User: A lone histidine ends a helix at this site on the PEP-utilising enzyme mobile domain-containing protein from the Asgard group. What suits a nanobody here?

Target: MNDADTPVFPILRGESVSESGEFNGRAVLVCTPEDLNREWAAESIAILHKDLESYFNENPAALDSLFKEVTVVLAEFGESISPFATFATQHGAIAVVKVSDATHVLEEGMNIRVEAIENQGDVFFID

Starting nanobody: QVQLVESGGGMVQPGGSLRLSCAASGFTFSDSVMSWVRRAPGKGPEWVSDIRPDGGTTYYADSVKGRFTISRDNAKNTLYLQMNSLKPEDTALYYCVKGNARIRRPDESWGQGTQVTVSS

Here is the predicted structure of the unmutated complex.
Amino acid sequence: MNDADTPVFPILRGESVSESGEFNGRAVLVCTPEDLNREWAAESIAILHKDLESYFNENPAALDSLFKEVTVVLAEFGESISPFATFATQHGAIAVVKVSDATHVLEEGMNIRVEAIENQGDVFFID
Amino acid sequence: QVQLVESGGGMVQPGGSLRLSCAASGFTFSDSVMSWVRRAPGKGPEWVSDIRPDGGTTYYADSVKGRFTISRDNAKNTLYLQMNSLKPEDTALYYCVKGNARIRRPDESWGQGTQVTVSS
């Protein structure tokens, strides 16, 4: 009835490596390791720049620590067999990897909805 | 298989206190976010609180801040909710939920719930 004739397209898409779920929150851009040292809110969605791949590969405990603070992580990098899947499952979180250009498309504080369904993660702008 | 058993509910007068417990098994409790959700009569589920695995980070719905305290004992695989200054609007079936209940999930694991009734 409603919405059947008005398709909603995600502004970003990636590979979900977590359980299915939906979360509304605010984008927090993490472009350098220093950006991890901050106060996190309950609604924070961490957006990881691709330049952090080597940092997290060398410091996997930092990724575990991040999942203790936030419910959803979107990363411009990562593989389906990766620490993201392990930590997301352990913490009951959503993790979406290979979200190309996420830090260019999203702005700090932007309200977004993340939908993780099977192996796909979609990001939608919300007002 | 995940098992969650809530207890500690009951009838209390406004201003009273109750302590809810949730015994958990079938998963690694100490690695999981745990949540409390409540369902008032005729209403849908309402997220109340959640707690991170180490017990150091907690979040609360605005309606219960300052009155409710979530805690966990990872050695006993037990989640708690201390409810103080109870009001009639806190009357609900309270559920223990594995994971962050602010995430909407198609197949959540819930306990059977424990009834809290606050009335004069």

Advisor: All structures and binding effects here are computed estimates, untested by experiment. Numbering runs sequentially along each chain, and each round mutates the template, the best nanobody so far.

User: In CDR3, Asn100 hydrogen-bonds to target Thr71, Ile103 nestles against target Phe23 and Ile94, Arg104 pairs with target Glu22, and Pro106 has no steady partner. Do N100Y, I103F, R104H and P106L make the binder stickier?

Advisor: No, it is predicted to be far less sticky, with no reliable pose. The rings may crowd the interface, and histidine probably forfeits arginine's salt bridge.

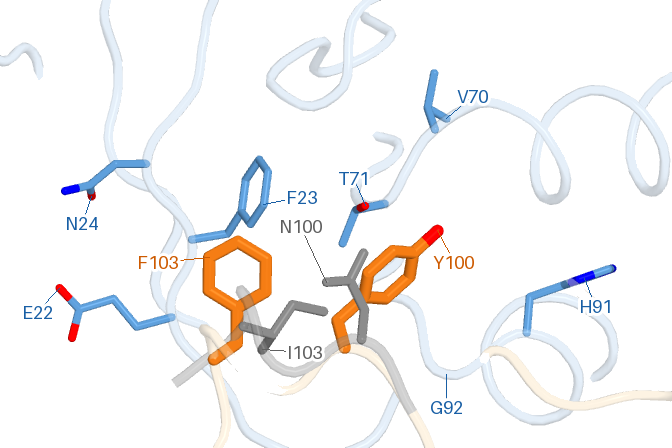
I103F and N100Y near target Phe23 and Thr71, with old side chains gray, new ones orange and target residues blue. Each close-up shows one of several predicted models, with close polar atoms joined by dashes; the description keeps to bonds found in a majority of the models.

User: Is P53Y, D54N and N100A better, worse or the same? Only Asn100 has a steady contact, with target Thr71.

Advisor: Worse, by prediction. Alanine cannot keep that side-chain hydrogen bond, but without a dependable pose the cause stays open.

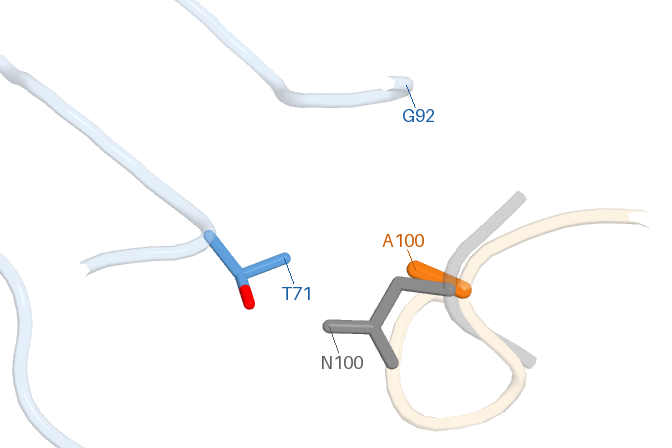
N100A near target Thr71 and Gly92.

User: What happens with N100Y and R102Y, replacing hydrogen-bond partners of target Thr71 and Ala42?

Advisor: Predicted binding gets much weaker. No clear pose emerges, and two tyrosines may be too bulky for this stretch of CDR3.

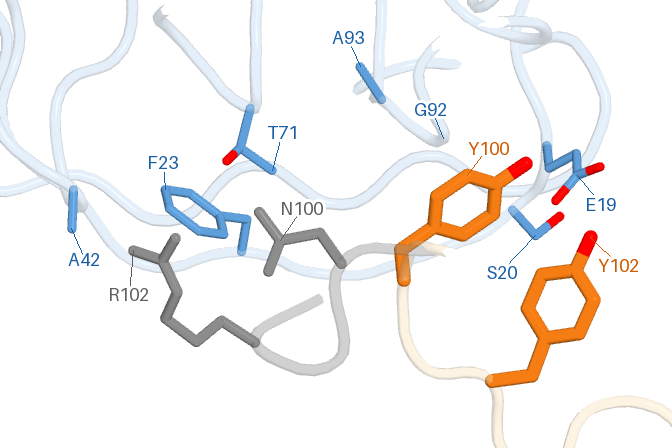
N100Y and R102Y near target Ala42 and Thr71.

User: CDR1's Asp31 and Val33 graze target Gln90 and His91, while Ile103 covers the target's Ile94 patch. Do D31Q, V33H and I103W make it stickier?

Advisor: No, far less sticky in the model, and its placement is uncertain. Tryptophan may overfill that patch, though its effect isn't isolated.

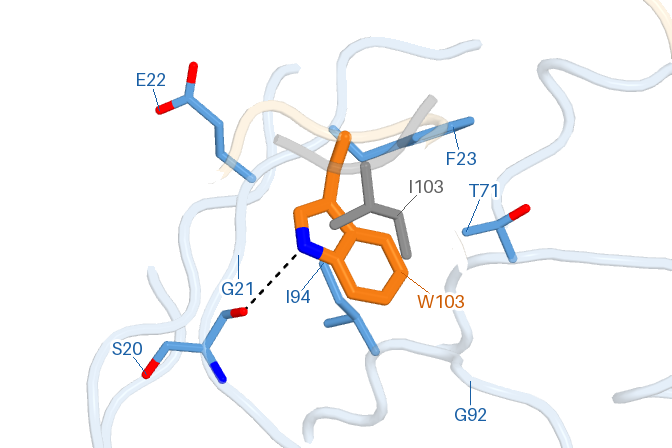
I103W near target Gly21, Phe23 and Ile94.

User: Arg52 and Arg102 bond to the target backbone at Lys68 and Ala42, Ile103 meets target Ile94, and Pro106 is free. How does R52Y, R102F, I103H and P106Y compare with the template?

Advisor: Far worse, as computed, with no settled pose. Losing two hydrogen-bonding arginines while making a hydrophobic contact polar could explain it.

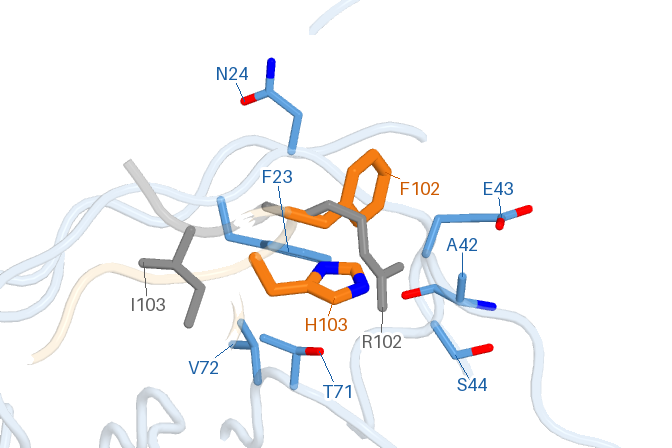
I103H and R102F near target Phe23, Ala42 and Thr71.

User: What happens with D31R and R105T? Asp31 brushes target Gln90, and Arg105 bonds to target Glu19 and Gly92.

Advisor: Binding is expected to weaken. The new contacts are uncertain, but short, neutral threonine cannot form the Glu19 salt bridge, a plausible cost.

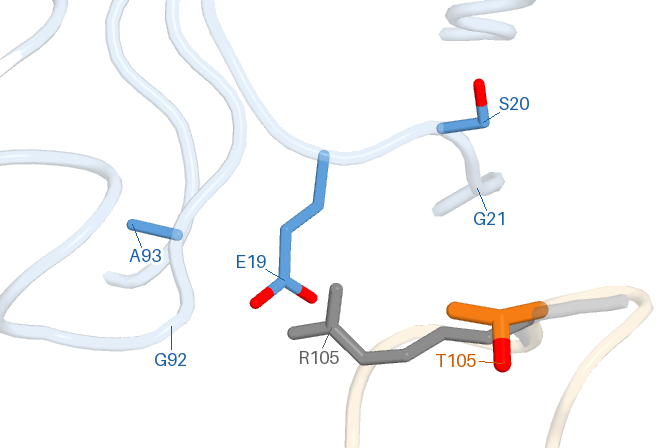
R105T near target Glu19 and Gly92.

User: Do R52Y, I103H, R104H and R105Q make it stickier? The old residues touch target Lys68, Ile94, Glu22 and Glu19, respectively.

Advisor: No, the prediction is far less sticky, without a trustworthy pose. Removing the positive charges facing both glutamates probably contributes.

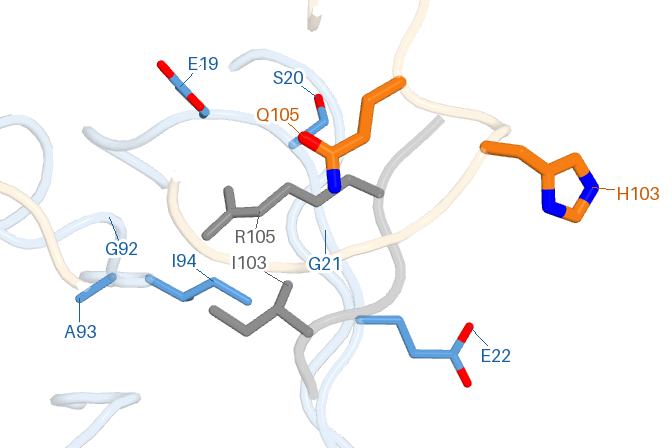
I103H and R105Q near target Glu19 and Ile94.

User: In CDR2, Pro53 lacks a steady contact and Tyr59 rests on target Ala42. Is P53D with Y59F better, worse or the same?

Advisor: About the same in the model, so the template stays. Asp53 finds no partner, and Phe59 leans on target Lys68. Keeping the ring may suffice in this pose.

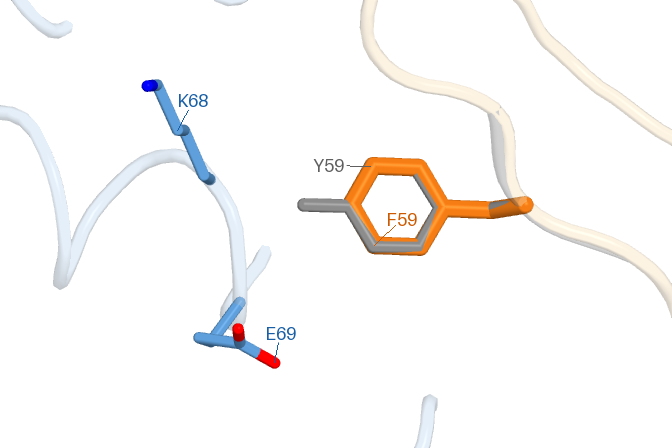
Y59F near target Lys68 and Glu69.

User: What happens with R52G, P53Y, N100A and R105K? Arg52 holds target Lys68, Pro53 nothing steadily, Asn100 target Thr71, and Arg105 target Glu19 and Gly92.

Advisor: Predicted binding improves, and this becomes the template. The pose shifts: Tyr53 meets target Gln90, Ala100 sits against target Gly92, and Lys105 keeps the salt bridge. Thr57, Tyr59 and Arg102 gain contacts with target His91, Phe67 and Thr71, respectively. P53Y and N100A appeared in a losing variant that kept Arg52, so glycine may make room for the shift, though no mutation is isolated.

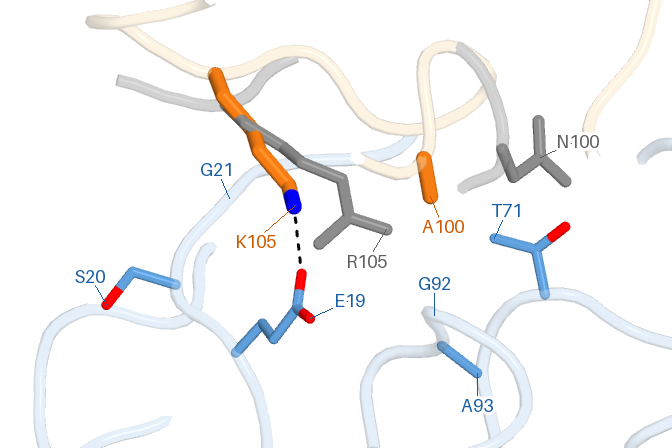
R105K and N100A near target Glu19, Thr71 and Gly92.

User: Thr57 and Tyr59 now both touch target Lys68 and His91, and Arg104 still pairs with target Glu22. Do T57N, Y59M and R104D make it stickier?

Advisor: No, far less sticky by prediction, with no firm placement. Aspartate may repel that glutamate, and methionine lacks tyrosine's hydrogen-bonding hydroxyl.

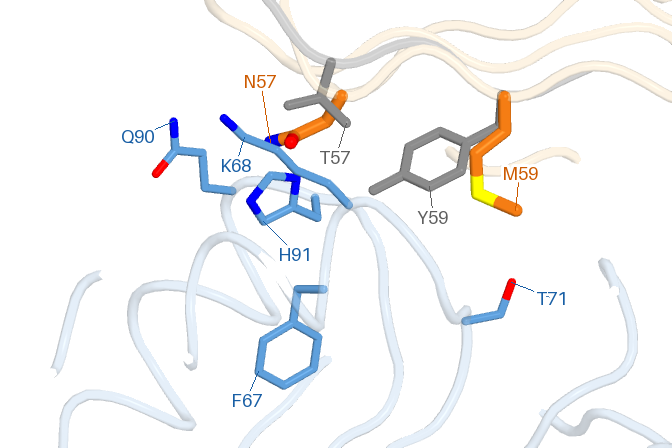
Y59M and T57N near target Phe67, Lys68 and His91.

User: Tyr53 lies against target Gln90, while Asp54 has no steady partner. Is Y53T with D54N better, worse or the same?

Advisor: Better, as modelled, and both carry forward. Thr53 keeps the packing and adds a backbone-to-backbone hydrogen bond with target Gln90, Val33 settles on target Gly92, and Asn54 stays free. Either the smaller side chain or the lost charge might let CDR2 seat closer.

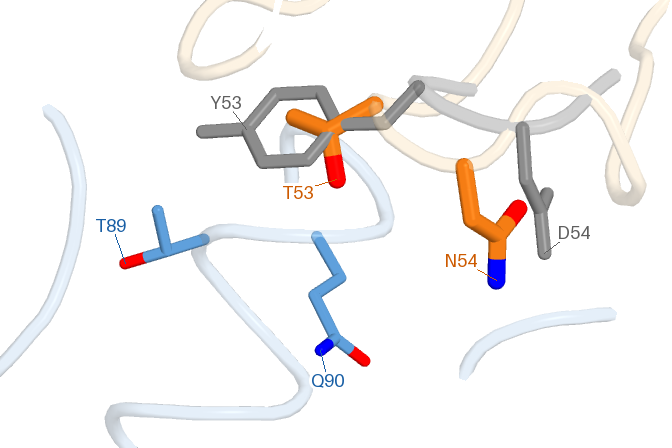
Y53T and D54N near target Thr89 and Gln90.

User: What happens with G52S, Y59E and R104K? Gly52 skims target Gln90, Tyr59 hydrogen-bonds to target Phe67 and His91, and Arg104 holds target Glu22.

Advisor: Computed binding gets much weaker, and the pose is unresolved. Lysine preserves the charge, so losing the tyrosine or crowding position 52 seems likelier to blame.

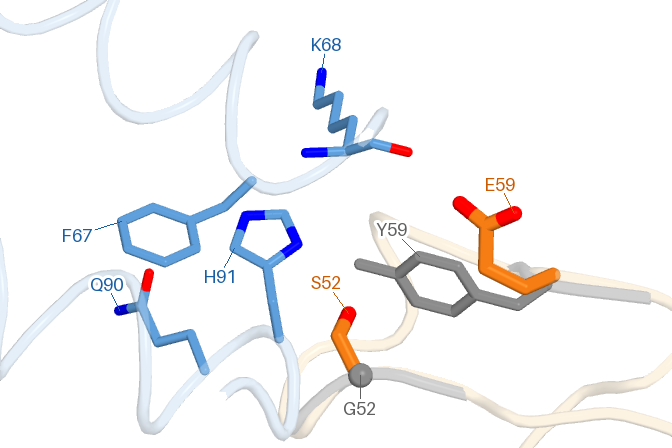
Y59E and G52S near target Phe67, Gln90 and His91.

User: Do G52R, A100Q and R102N make it stickier? Gly52 grazes target Gln90, Ala100 touches target Gly92, and Arg102 bonds to target Thr71 and His91.

Advisor: No, it is expected to be far less sticky, with no convincing pose. Long side chains may not fit at 52 and 100 in this template, and asparagine lacks arginine's reach.

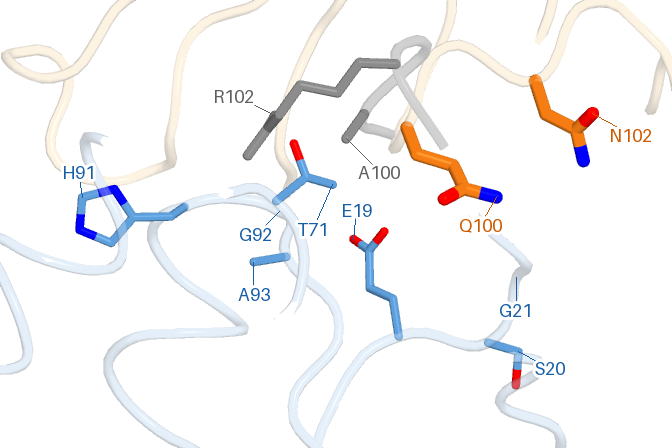
R102N and A100Q near target Thr71, His91 and Gly92.

User: Asp31 and Ala101 have no steady contacts, and Thr53 holds target Gln90. Is D31E, T53Y and A101G better, worse or the same?

Advisor: Better by prediction, making it the template. Tyr53 keeps the backbone bond and spreads over target Thr89 and Gln90, while Asn54 now packs against that glutamine. The broader contact may help. Glu31 and Gly101 have no steady partners but could act indirectly. Tyrosine's return suggests that threonine's small size isn't essential.

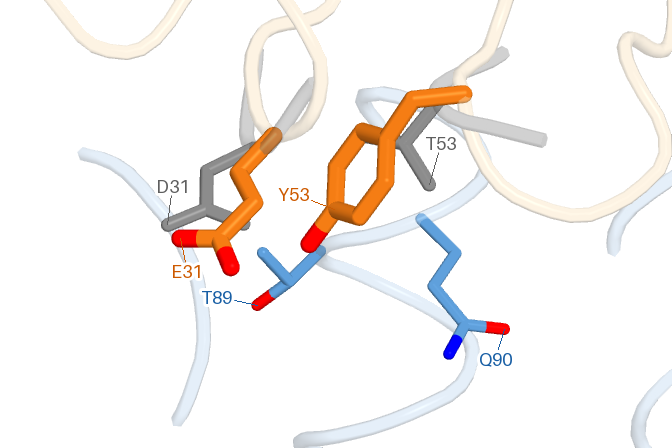
T53Y and D31E with target Thr89 and Gln90.

User: What happens with V33Q, Y53H, Y59K and R102Y? The old residues' partners include target Gly92, Gln90, Phe67 and Thr71, respectively.

Advisor: Modelled binding weakens greatly, leaving no reliable pose. The hydrogen bonds of Tyr59 and Arg102 around target His91 are probably lost.

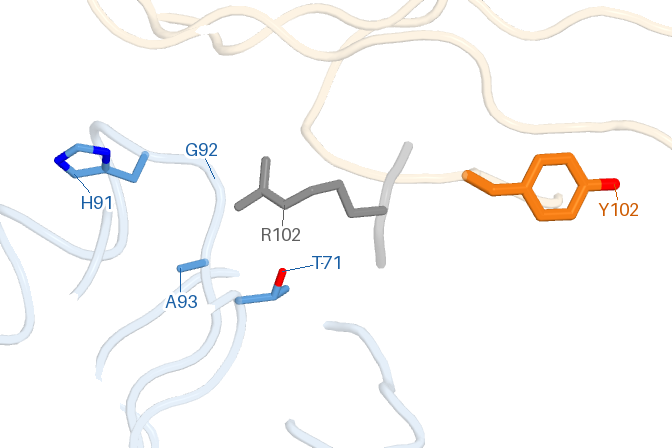
R102Y near target Thr71, His91 and Gly92.

User: Do G52Q, A100N, R102N and R104E make it stickier? The old residues lie at target Gln90, Gly92, Thr71 and Glu22, respectively.

Advisor: No, far less sticky in the prediction. The nanobody lands differently, with Gln52 at target Ile11, Asn102 at target Phe125 and Asp127, and Glu104 at target Ile126. Crowding and charge reversal may disfavor the former site.

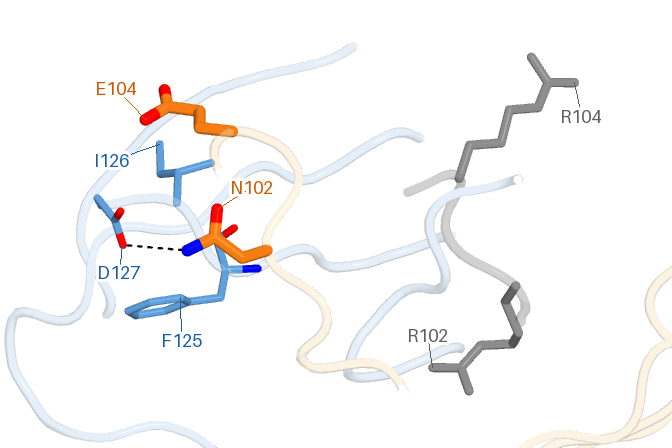
R102N and R104E with target Phe125, Ile126 and Asp127.

User: Which design is best overall?

Advisor: The one carrying D31E, R52G, P53Y, D54N, N100A, A101G and R105K. It is predicted to bind far better than the start, with moderate confidence in its interface.

Final nanobody: QVQLVESGGGMVQPGGSLRLSCAASGFTFSESVMSWVRRAPGKGPEWVSDIGYNGGTTYYADSVKGRFTISRDNAKNTLYLQMNSLKPEDTALYYCVKGAGRIRKPDESWGQGTQVTVSS

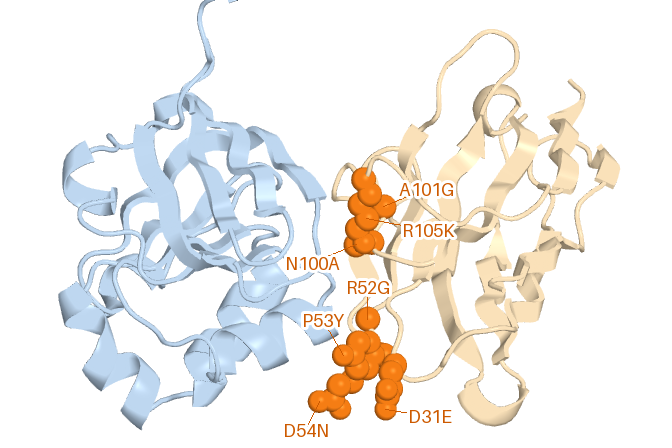
The final complex, with the target pale blue, the binder pale orange and side chains that differ from the start as orange spheres.

User: What does this target want from a binder?

Advisor: The predictions favor surrounding the target's helix end at His91. In CDR2, that means Tyr53 and Asn54 on target Gln90, with Thr57 packing against target His91 and Tyr59 hydrogen-bonding to it. Small residues at binder positions 52 and 100 appear to allow this fit.

In CDR3, they favor a long hydrogen-bond donor, Arg102, reaching target Thr71 and the backbone at His91 and Gly92, and an aliphatic Ile103 against target Ala93 and Ile94. Arg104 pairs backbones with target Glu22, and a positive charge at 105 meets target Glu19.

They disfavor rings at binder positions 100, 102 and 103, acids at 104, and nonaromatic residues at 59. These mutations all come in groups, so each individual preference remains an inference.